A cysteine sets the character of this site: it opens the Cys-Ser-Gly-Cys motif of ResA, a thiol-disulfide oxidoreductase from Emticicia, whose paired cysteines carry out thiol-disulfide exchange. The target sequence is: MSKYLILFLLSLLSFKTFAQEENPYEAYKVKWIGKPAPDFKYKDISGKEFFLSDLKGKVVLMNCWFINCSGCRIEYPGLQNLKNRLEKQHKADQIVLLSLALDSKEQLQEYLKKMPLNFFHMADAGEITQGIYGALGFPTNLIIDKNGIIRHIKLGGSPQSADDIEYEMLQLLKK

That cysteine is Cys69. Around it lie Ser70 and Gly71, an aromatic and aliphatic surface that includes Phe66, Leu102 and Phe138, and a helix carrying Gly126, Glu127 and Gln130. The binder is a 64-residue minibinder, which starts as: MRKFVKARLTTLDDKVYEFPALLLGYDEDGTPILVPVFNFGDPDHKKIADHLENHKKLEIIEEQ

Folding the sequences together gives this model.
């Protein structure tokens, strides 16, 4: 009896281990959610520079993307309206919207002329997005609370991305 | 510095994939060391990842 119970319990442990190893996207979220956001110097395409850690006291969106990214383009129209919706709710001064694009400054500036996005913009951001933050793919959206802690991660784009992001950021302002 | 590039991979069975990547440098044999940039929902990104360690040819075809 005890021998068979031990074998049964060991089989359950093996099943859980196997299932966990098959989900790298959930592993990425588990690694980062609840952790301090790694600091870095944000270099806006206008020339303005600041450290991510200088934004403590505000809720921060990090939108990691690139121009020729179909998933990124799915969420882009909703993101274009996000700053305006936050302004209408009188929340825009409590939230910082950061774009981190892989593309060169020149390519990003040309794209933004046709497809404006009212965010801060960093070009050439691969050292940050895939390097420091280990992004598995794009778009990757991270939401950081007022204490600099990563609270929400969205992998991939959807038509609902901006609404979901807005909801999560507003919830973090209440806390 | 990681450079944003377009790469081409030729598999052992002669299939060709072109994909965005970050170039970290080159190994001692002159083979590019790449980190693939995957668009979530791209059906080919898993296939590219599976072949990066075992392929006929890997080359940079465009720098951004």
């Amino acid at each position: 009896m005890s021998k068979y119970l031990i074998l049964f319990l060991l089989s359950l442990l093996s099943f859980k281990t196997f299932a966990q190893e098959e989900n790298p996207y959930e592993a990425y979220k588990v690694k980062w959610i609840g952790k301090p956001a790694p600091d870095f110097k944000y270099k806006d395409i206008s020339g303005k520079e600041f450290f991510l850690s200088d934004l403590k006291g505000k809720v921060v969106l990090m939108n990691c993307w690139f121009i020729n990214c179909s998933g990124c383009r799915i969420e882009y129209p909703g993101l274009q309206n996000l700053k305006n919706r936050l302004e209408k709710q009188h929340k825009a001064d409590q939230i910082v919207l950061l774009s981190l694009a892989l593309d060169s400054k020149e390519q990003l500036q040309e794209y933004l002329k046709k497809m404006p996005l009212n965010f801060f913009h960093m070009a050439d951001a691969g050292e940050i997005t895939q390097g420091i933050y280990g992004a598995l793919g794009f778009p990757t959206n991270l939401i950081i609370d007022k204490n600099g802690i990563i609270r929400h991660i969205k992998l991939g784009g959807s038509p609902q991305s901006a609404d979901d992001i807005e909801y999560e950021m507003l919830q973090l302002l209440k806390k | 510095m990681r450079k944003f590039v377009k790469a081409r991979l030729t598999t052992l069975d002669d299939k060709v994939y072109e994909f965005p990547a970050l170039l970290l440098g080159y190994d001692e044999d002159g083979t590019p060391i790449l980190v693939p940039v995957f668009n979530f929902g791209d059906p080919d990104h898993k296939k590219i990842a599976d072949h990066l360690e075992n392929h006929k040819k890997l080359e940079i075809i465009e720098e951004q």

Structures and outcomes alike are computed: each change is judged by how a structure prediction model rates the resulting interface, and nothing here is measured. Each mutant is compared with the working design, the best one so far.

The first mutant carries Asn39Asp, in a binder loop. The starting design has no reliably predicted placement on the target, so no contacts can be assigned to Asn39. The substitution is strongly favored by the calculation, and Asp39 enters the working design. Its side chain now sits against target Cys69 and Ser70 and hydrogen-bonds to Ser70 and to the backbone of Ser70 and Gly71. A negative charge probably suits this polar, hydrogen-bonding patch better than a neutral amide.

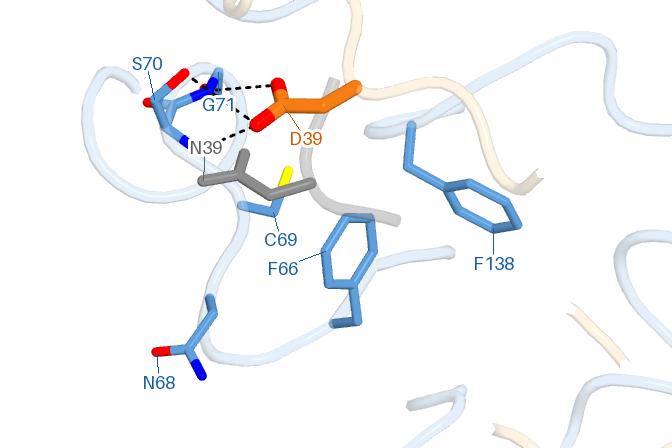
Asn39Asp, with the old side chain in gray, the new one in orange and target residues in blue, including Cys69, Ser70 and Gly71. These views use one predicted model apiece and draw its polar contacts as dashes; only those that persist from model to model count as bonds in the text.

The next mutant combines Arg2Glu + Phe4Leu + Asp27Asn + Glu53Tyr. In the working design, Arg2 forms a salt bridge with target Glu127 and lies against Gly126 and Gly131, while Phe4 covers Phe66, Leu102 and Asp103. Asp27 and Glu53 have no steady contact. The predicted effect is negative, and the working design stays as it is. Leu4 keeps the contacts of Phe4, but Glu2 places a negative charge near Glu127. That repulsion may contribute, though the four changes cannot be separated here.

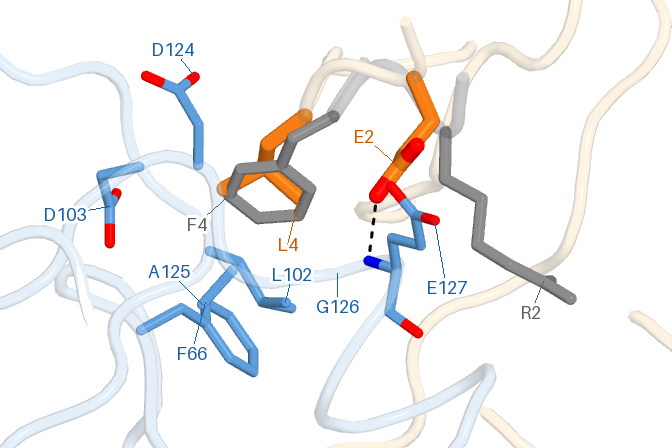
Arg2Glu and Phe4Leu, near target residues including Phe66, Leu102 and Glu127.

Leu34Pro alters a strand position with no steady target contact. The calculation is indifferent: predicted binding is about the same, and Leu34 stays. Pro34 makes no steady contact either. Elsewhere Arg2 exchanges its salt bridge with Glu127 for a hydrogen bond to Gln130, a shift that comes with no clear change in outcome.

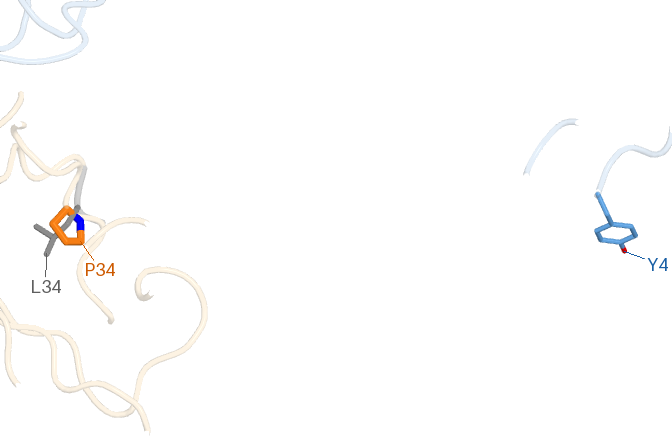
Leu34Pro, with target Tyr4 drawn.

Gly41Ser falls in the loop beside the cysteine motif, where the backbone of Gly41 hydrogen-bonds to target Ser70. The modelled interface neither improves nor deteriorates noticeably, and Gly41 is kept. Ser41 loses that hydrogen bond and only grazes Ser70, Gly71 and Ile74. The small side chain seems to be tolerated, without an evident gain from its hydroxyl.

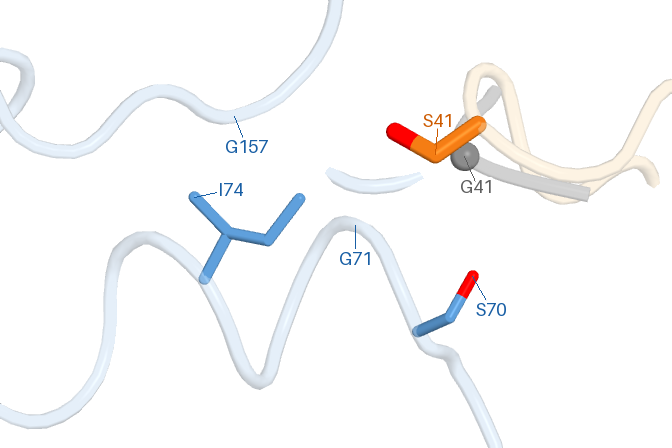
Gly41Ser, near target Ser70, Gly71, Ile74 and Gly157.

Val35Ser replaces a strand residue that has only a marginal contact with target Gln130. This mutant is predicted to strengthen binding, and Ser35 is carried forward. It hydrogen-bonds to Gln130, although the Arg2 salt bridge with Glu127 is no longer seen. A likely reason is that a small polar side chain suits the amide of Gln130 better than an aliphatic one.

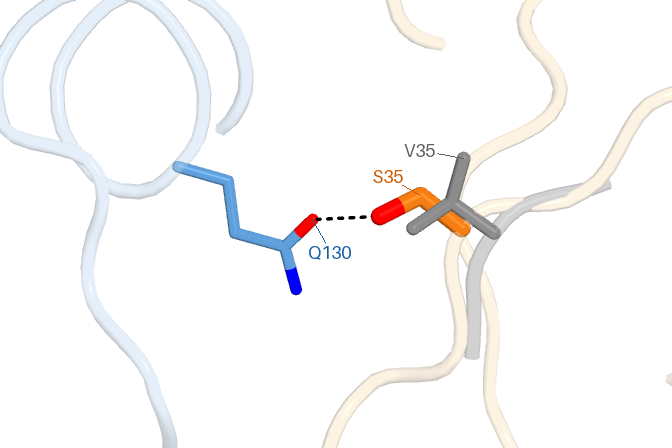
Val35Ser, facing target Gln130.

Lys46Glu reverses a charge on the binder's helix, where Lys46 sits at the margin of target Tyr25. The substitution is favored by the calculation, so Glu46 joins the working design. Its contact with Tyr25 is as slight as before, and the contacts do not explain the gain.

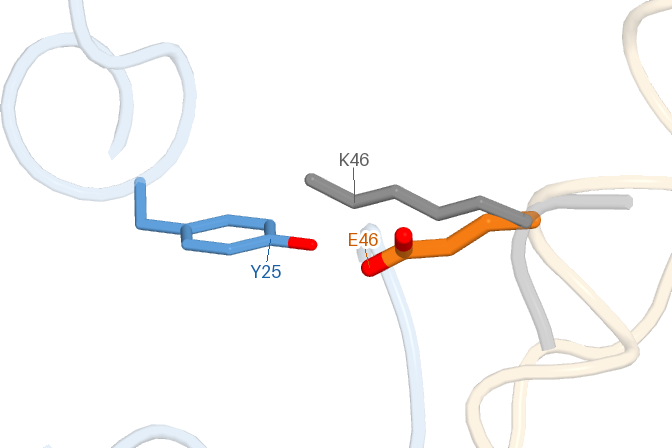
Lys46Glu, near target Tyr25.

Leu22Met is made in a strand, where Leu22 rests on target Gly126 and Gln130. The modelled interface deteriorates, and Leu22 is retained. Met22 touches Leu102 instead, and the contacts of Arg2 with Gly126 and Gly131 disappear, as does the hydrogen bond from Ser35 to Gln130. Asp27 gains a salt bridge with target Lys3, evidently too little to compensate. The longer, more flexible side chain may fit this helix surface less well.

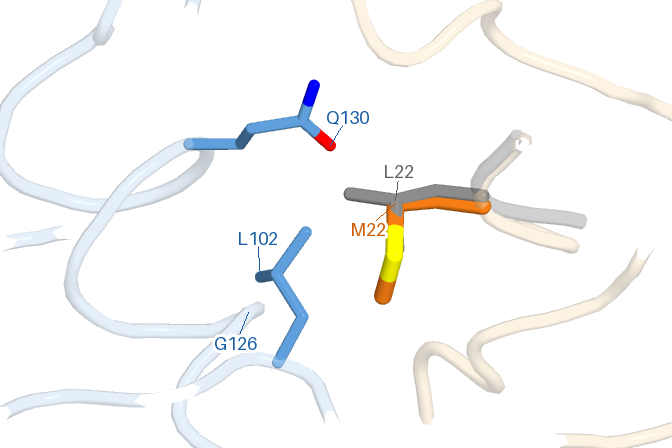
Leu22Met, with the old binder laid onto the new pose and target Leu102, Gly126 and Gln130 drawn.

Another mutant joins Arg2Gln + Asp39Gly + Gly41Ala + Glu53Gln. Before the change, Arg2 lies along Gly126, Glu127 and Gly131, Asp39 holds Ser70 and Gly71 through its side chain, the backbone of Gly41 bonds to Ser70, and Glu53 has no steady contact. The combination is strongly disfavored by the calculation and is dropped. The model no longer places the binder reliably, so there are no new contacts to read. Gly39 has no side chain to replace the carboxylate's hydrogen bonds, which may matter, but this mutant cannot assign the loss to any one change.

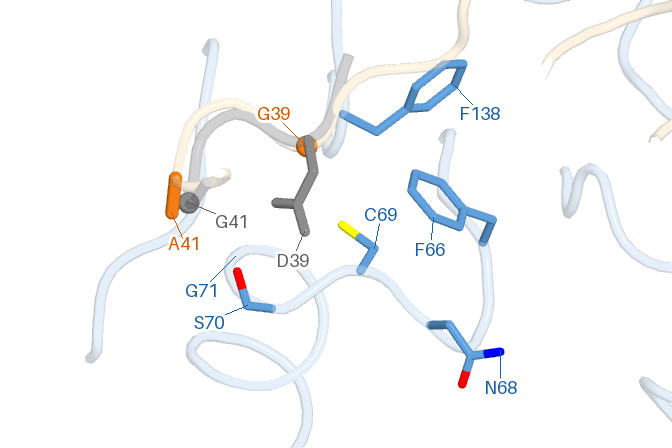
Asp39Gly and Gly41Ala, near target residues including Cys69, Ser70 and Phe138.

Val37Tyr enlarges a loop residue that sits among target Phe66, Leu102 and Phe138. The predicted effect is strongly negative, and Val37 remains. Again the binder has no dependable placement. Tyrosine is aromatic like its neighbours, but it is much larger than valine, and its bulk is the likelier problem.

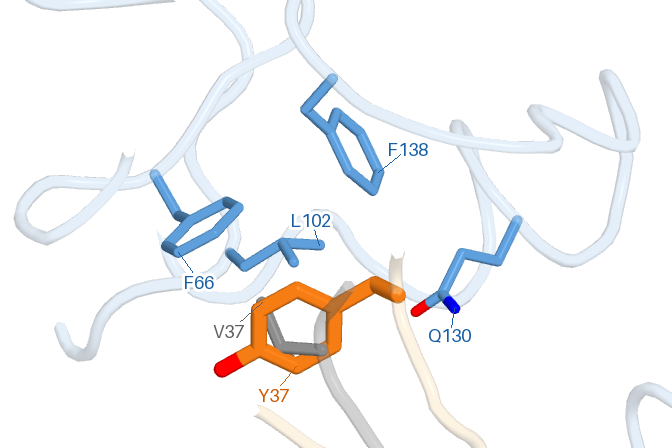
Val37Tyr, near target Phe66, Leu102, Gln130 and Phe138.

Phe4Asp is a single change at the strand position that covers Phe66, Leu102 and Asp103 of the target. It is predicted to weaken binding greatly, so Phe4 stays. Asp4 has no steady contact, and binder Pro20 also loses its place against Phe66. A charged side chain is poorly suited to a greasy surface, and target Asp103 adds a like charge nearby.

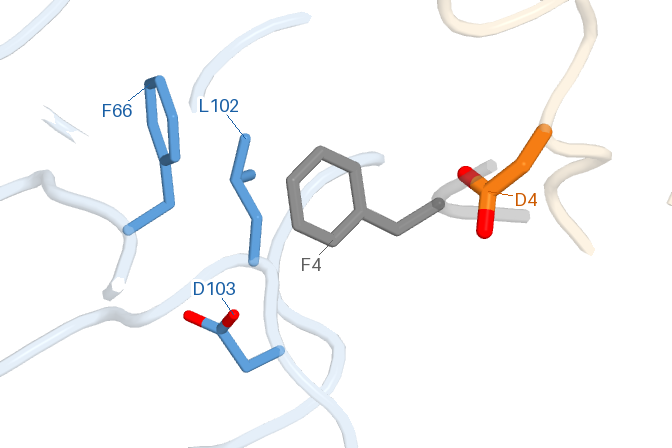
Phe4Asp, near target Phe66, Leu102 and Asp103.

Val37Ile returns to the loop position between Phe66, Leu102 and Phe138, this time adding a single carbon. The calculation disfavors it by a wide margin, and Val37 is kept. Ile37 touches the same three residues, so the contacts do not explain the drop. Since tyrosine also fails here, one inference is that there is little room for anything larger than valine.

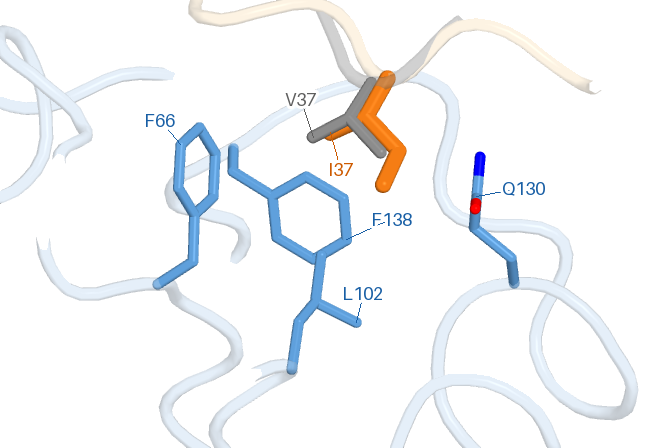
Val37Ile, with the old binder laid onto the new pose and target Phe66, Leu102, Gln130 and Phe138 drawn.

Asp13Glu lengthens an acidic side chain in a loop without steady target contact. The prediction hardly moves, and Asp13 remains. Glu13 makes no steady contact either, in keeping with a conservative change away from the interface.

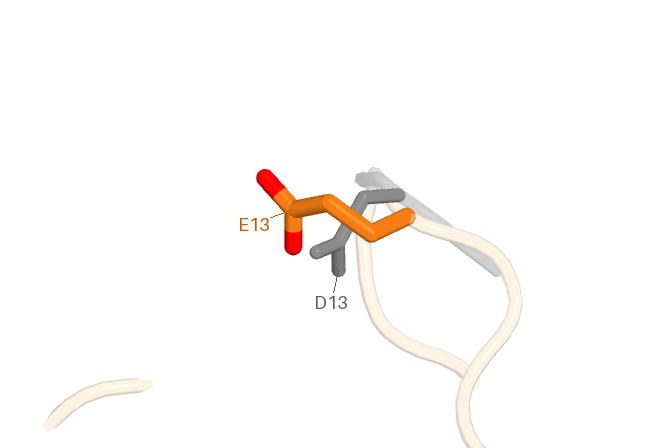
Asp13Glu, with no target residue close enough to be drawn.

Gln64Lys changes the last residue of the binder, which skirts target Ser104 and Gln107. No clear difference in predicted binding results, and Gln64 stays. The backbone of Lys64 now hydrogen-bonds to Ser104, but this brings no visible benefit.

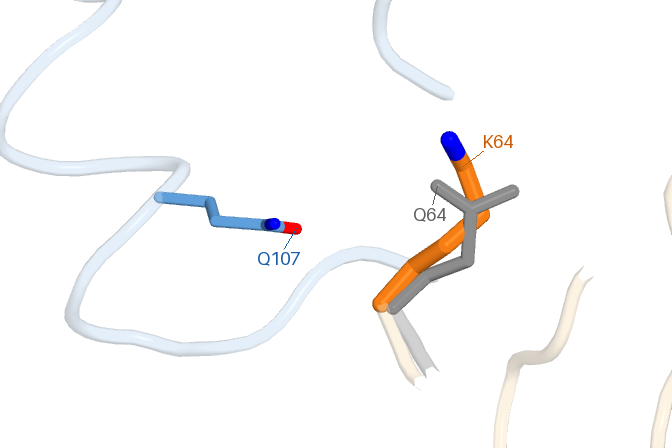
Gln64Lys, with target Gln107 drawn.

The next mutant brings together Asp13Glu + Leu23Val + Thr31Ile + Ile48Val, four positions with no steady target contact. The modelled interface improves, and all four changes enter the working design. None of the new residues touches the target steadily, and Arg2 even loses its contact with Gly131, so the contacts do not explain the gain. Asp13Glu alone made no clear difference, which points to the other three or to the combination.

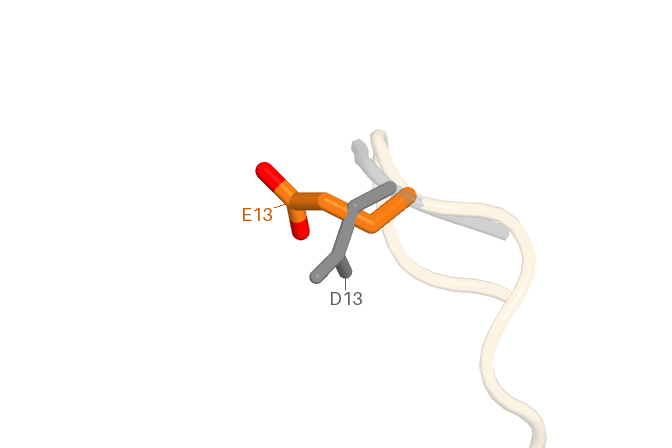
Asp13Glu, with no target residue close enough to be drawn.

Phe40Leu trims a large loop side chain that reaches target Tyr25, Leu136, Gly137, Phe138, Leu155 and Gly156. The calculation sees no meaningful change, and Phe40 is kept. Leu40 holds all of these contacts except Leu136, and its backbone still pairs with that of Phe138. A hydrophobic side chain seems to be enough here, aromatic or not.

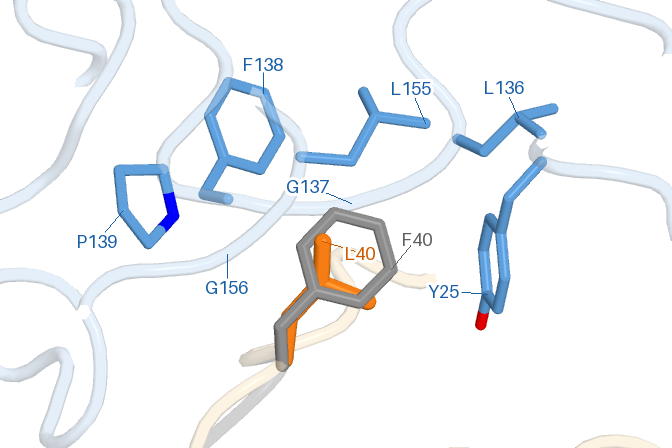
Phe40Leu, near target residues including Tyr25, Phe138 and Leu155.

Arg2Gln tests the loop position by itself: Arg2 lies against Gly126 and Glu127, and its backbone hydrogen-bonds to Glu127. The substitution is disfavored by the calculation, and Arg2 stays. Gln2 keeps only the packing on Glu127. Losing a positive charge beside an acidic residue is a plausible cause.

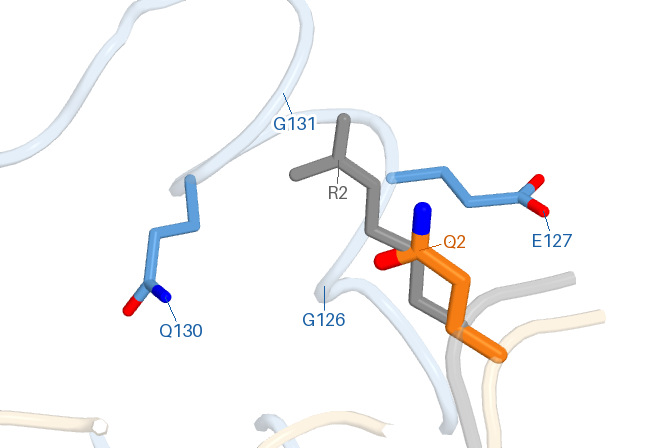
Arg2Gln, near target Gly126, Glu127, Gln130 and Gly131.

A further mutant unites Leu22Phe + Phe38Tyr + Asp39Gln + Gln64Lys. Here Leu22 covers Leu102, Gly126 and Gln130, the backbone of Phe38 pairs with that of Phe138, Asp39 binds Ser70 and Gly71, and the backbone of Gln64 pairs with that of Ser104. The predicted effect is negative, and the working design is unchanged. Lys64 gains a salt bridge with Asp103, yet Gln39 loses the hydrogen bond to Gly71, Phe22 loses Gly126, and Arg2 loses its backbone bond to Glu127. The neutral amide at 39 may again be a poor stand-in for the acid, but the changes are not separated.

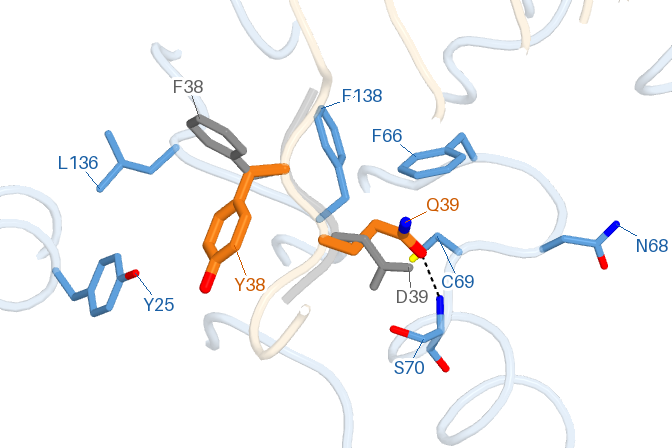
Asp39Gln and Phe38Tyr, near target residues including Cys69, Ser70 and Phe138.

The working design at this point is the best overall, predicted to bind far better than the starting one. It carries Asp13Glu, Leu23Val, Thr31Ile, Val35Ser, Asn39Asp, Lys46Glu and Ile48Val: MRKFVKARLTTLEDKVYEFPALVLGYDEDGIPILSPVFDFGDPDHEKVADHLENHKKLEIIEEQ

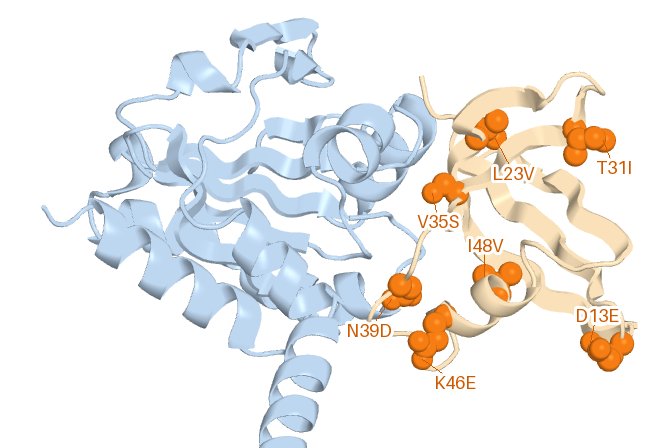
The whole final complex, with the target in pale blue, the binder in pale orange and the side chains that differ from the start as orange spheres.

What the predictions favor at this target is, first, an aspartate at binder position 39, hydrogen-bonding beside Cys69 at Ser70 and Gly71. Its arrival alone brings a large predicted gain, while glycine and glutamine there appear only in losing combinations. Next comes a snug hydrophobic contact with Phe66, Leu102 and Phe138: valine at 37, where both larger residues tried fare far worse, and phenylalanine at 4, where aspartate is strongly disfavored and leucine remains unresolved. Position 40 needs a sizeable hydrophobic side chain, and leucine serves about as well as phenylalanine.

Along the target's helix, the predictions favor arginine at 2 near Glu127, leucine at 22, and a small polar serine at 35 for Gln130. Positions 34, 41 and 64 tolerate the single changes tried. The gains from Glu46 and from the four grouped changes are real in the calculation but unexplained by contacts. What to avoid is extra bulk at 37, a negative charge at 4, and the loss of positive charge at 2.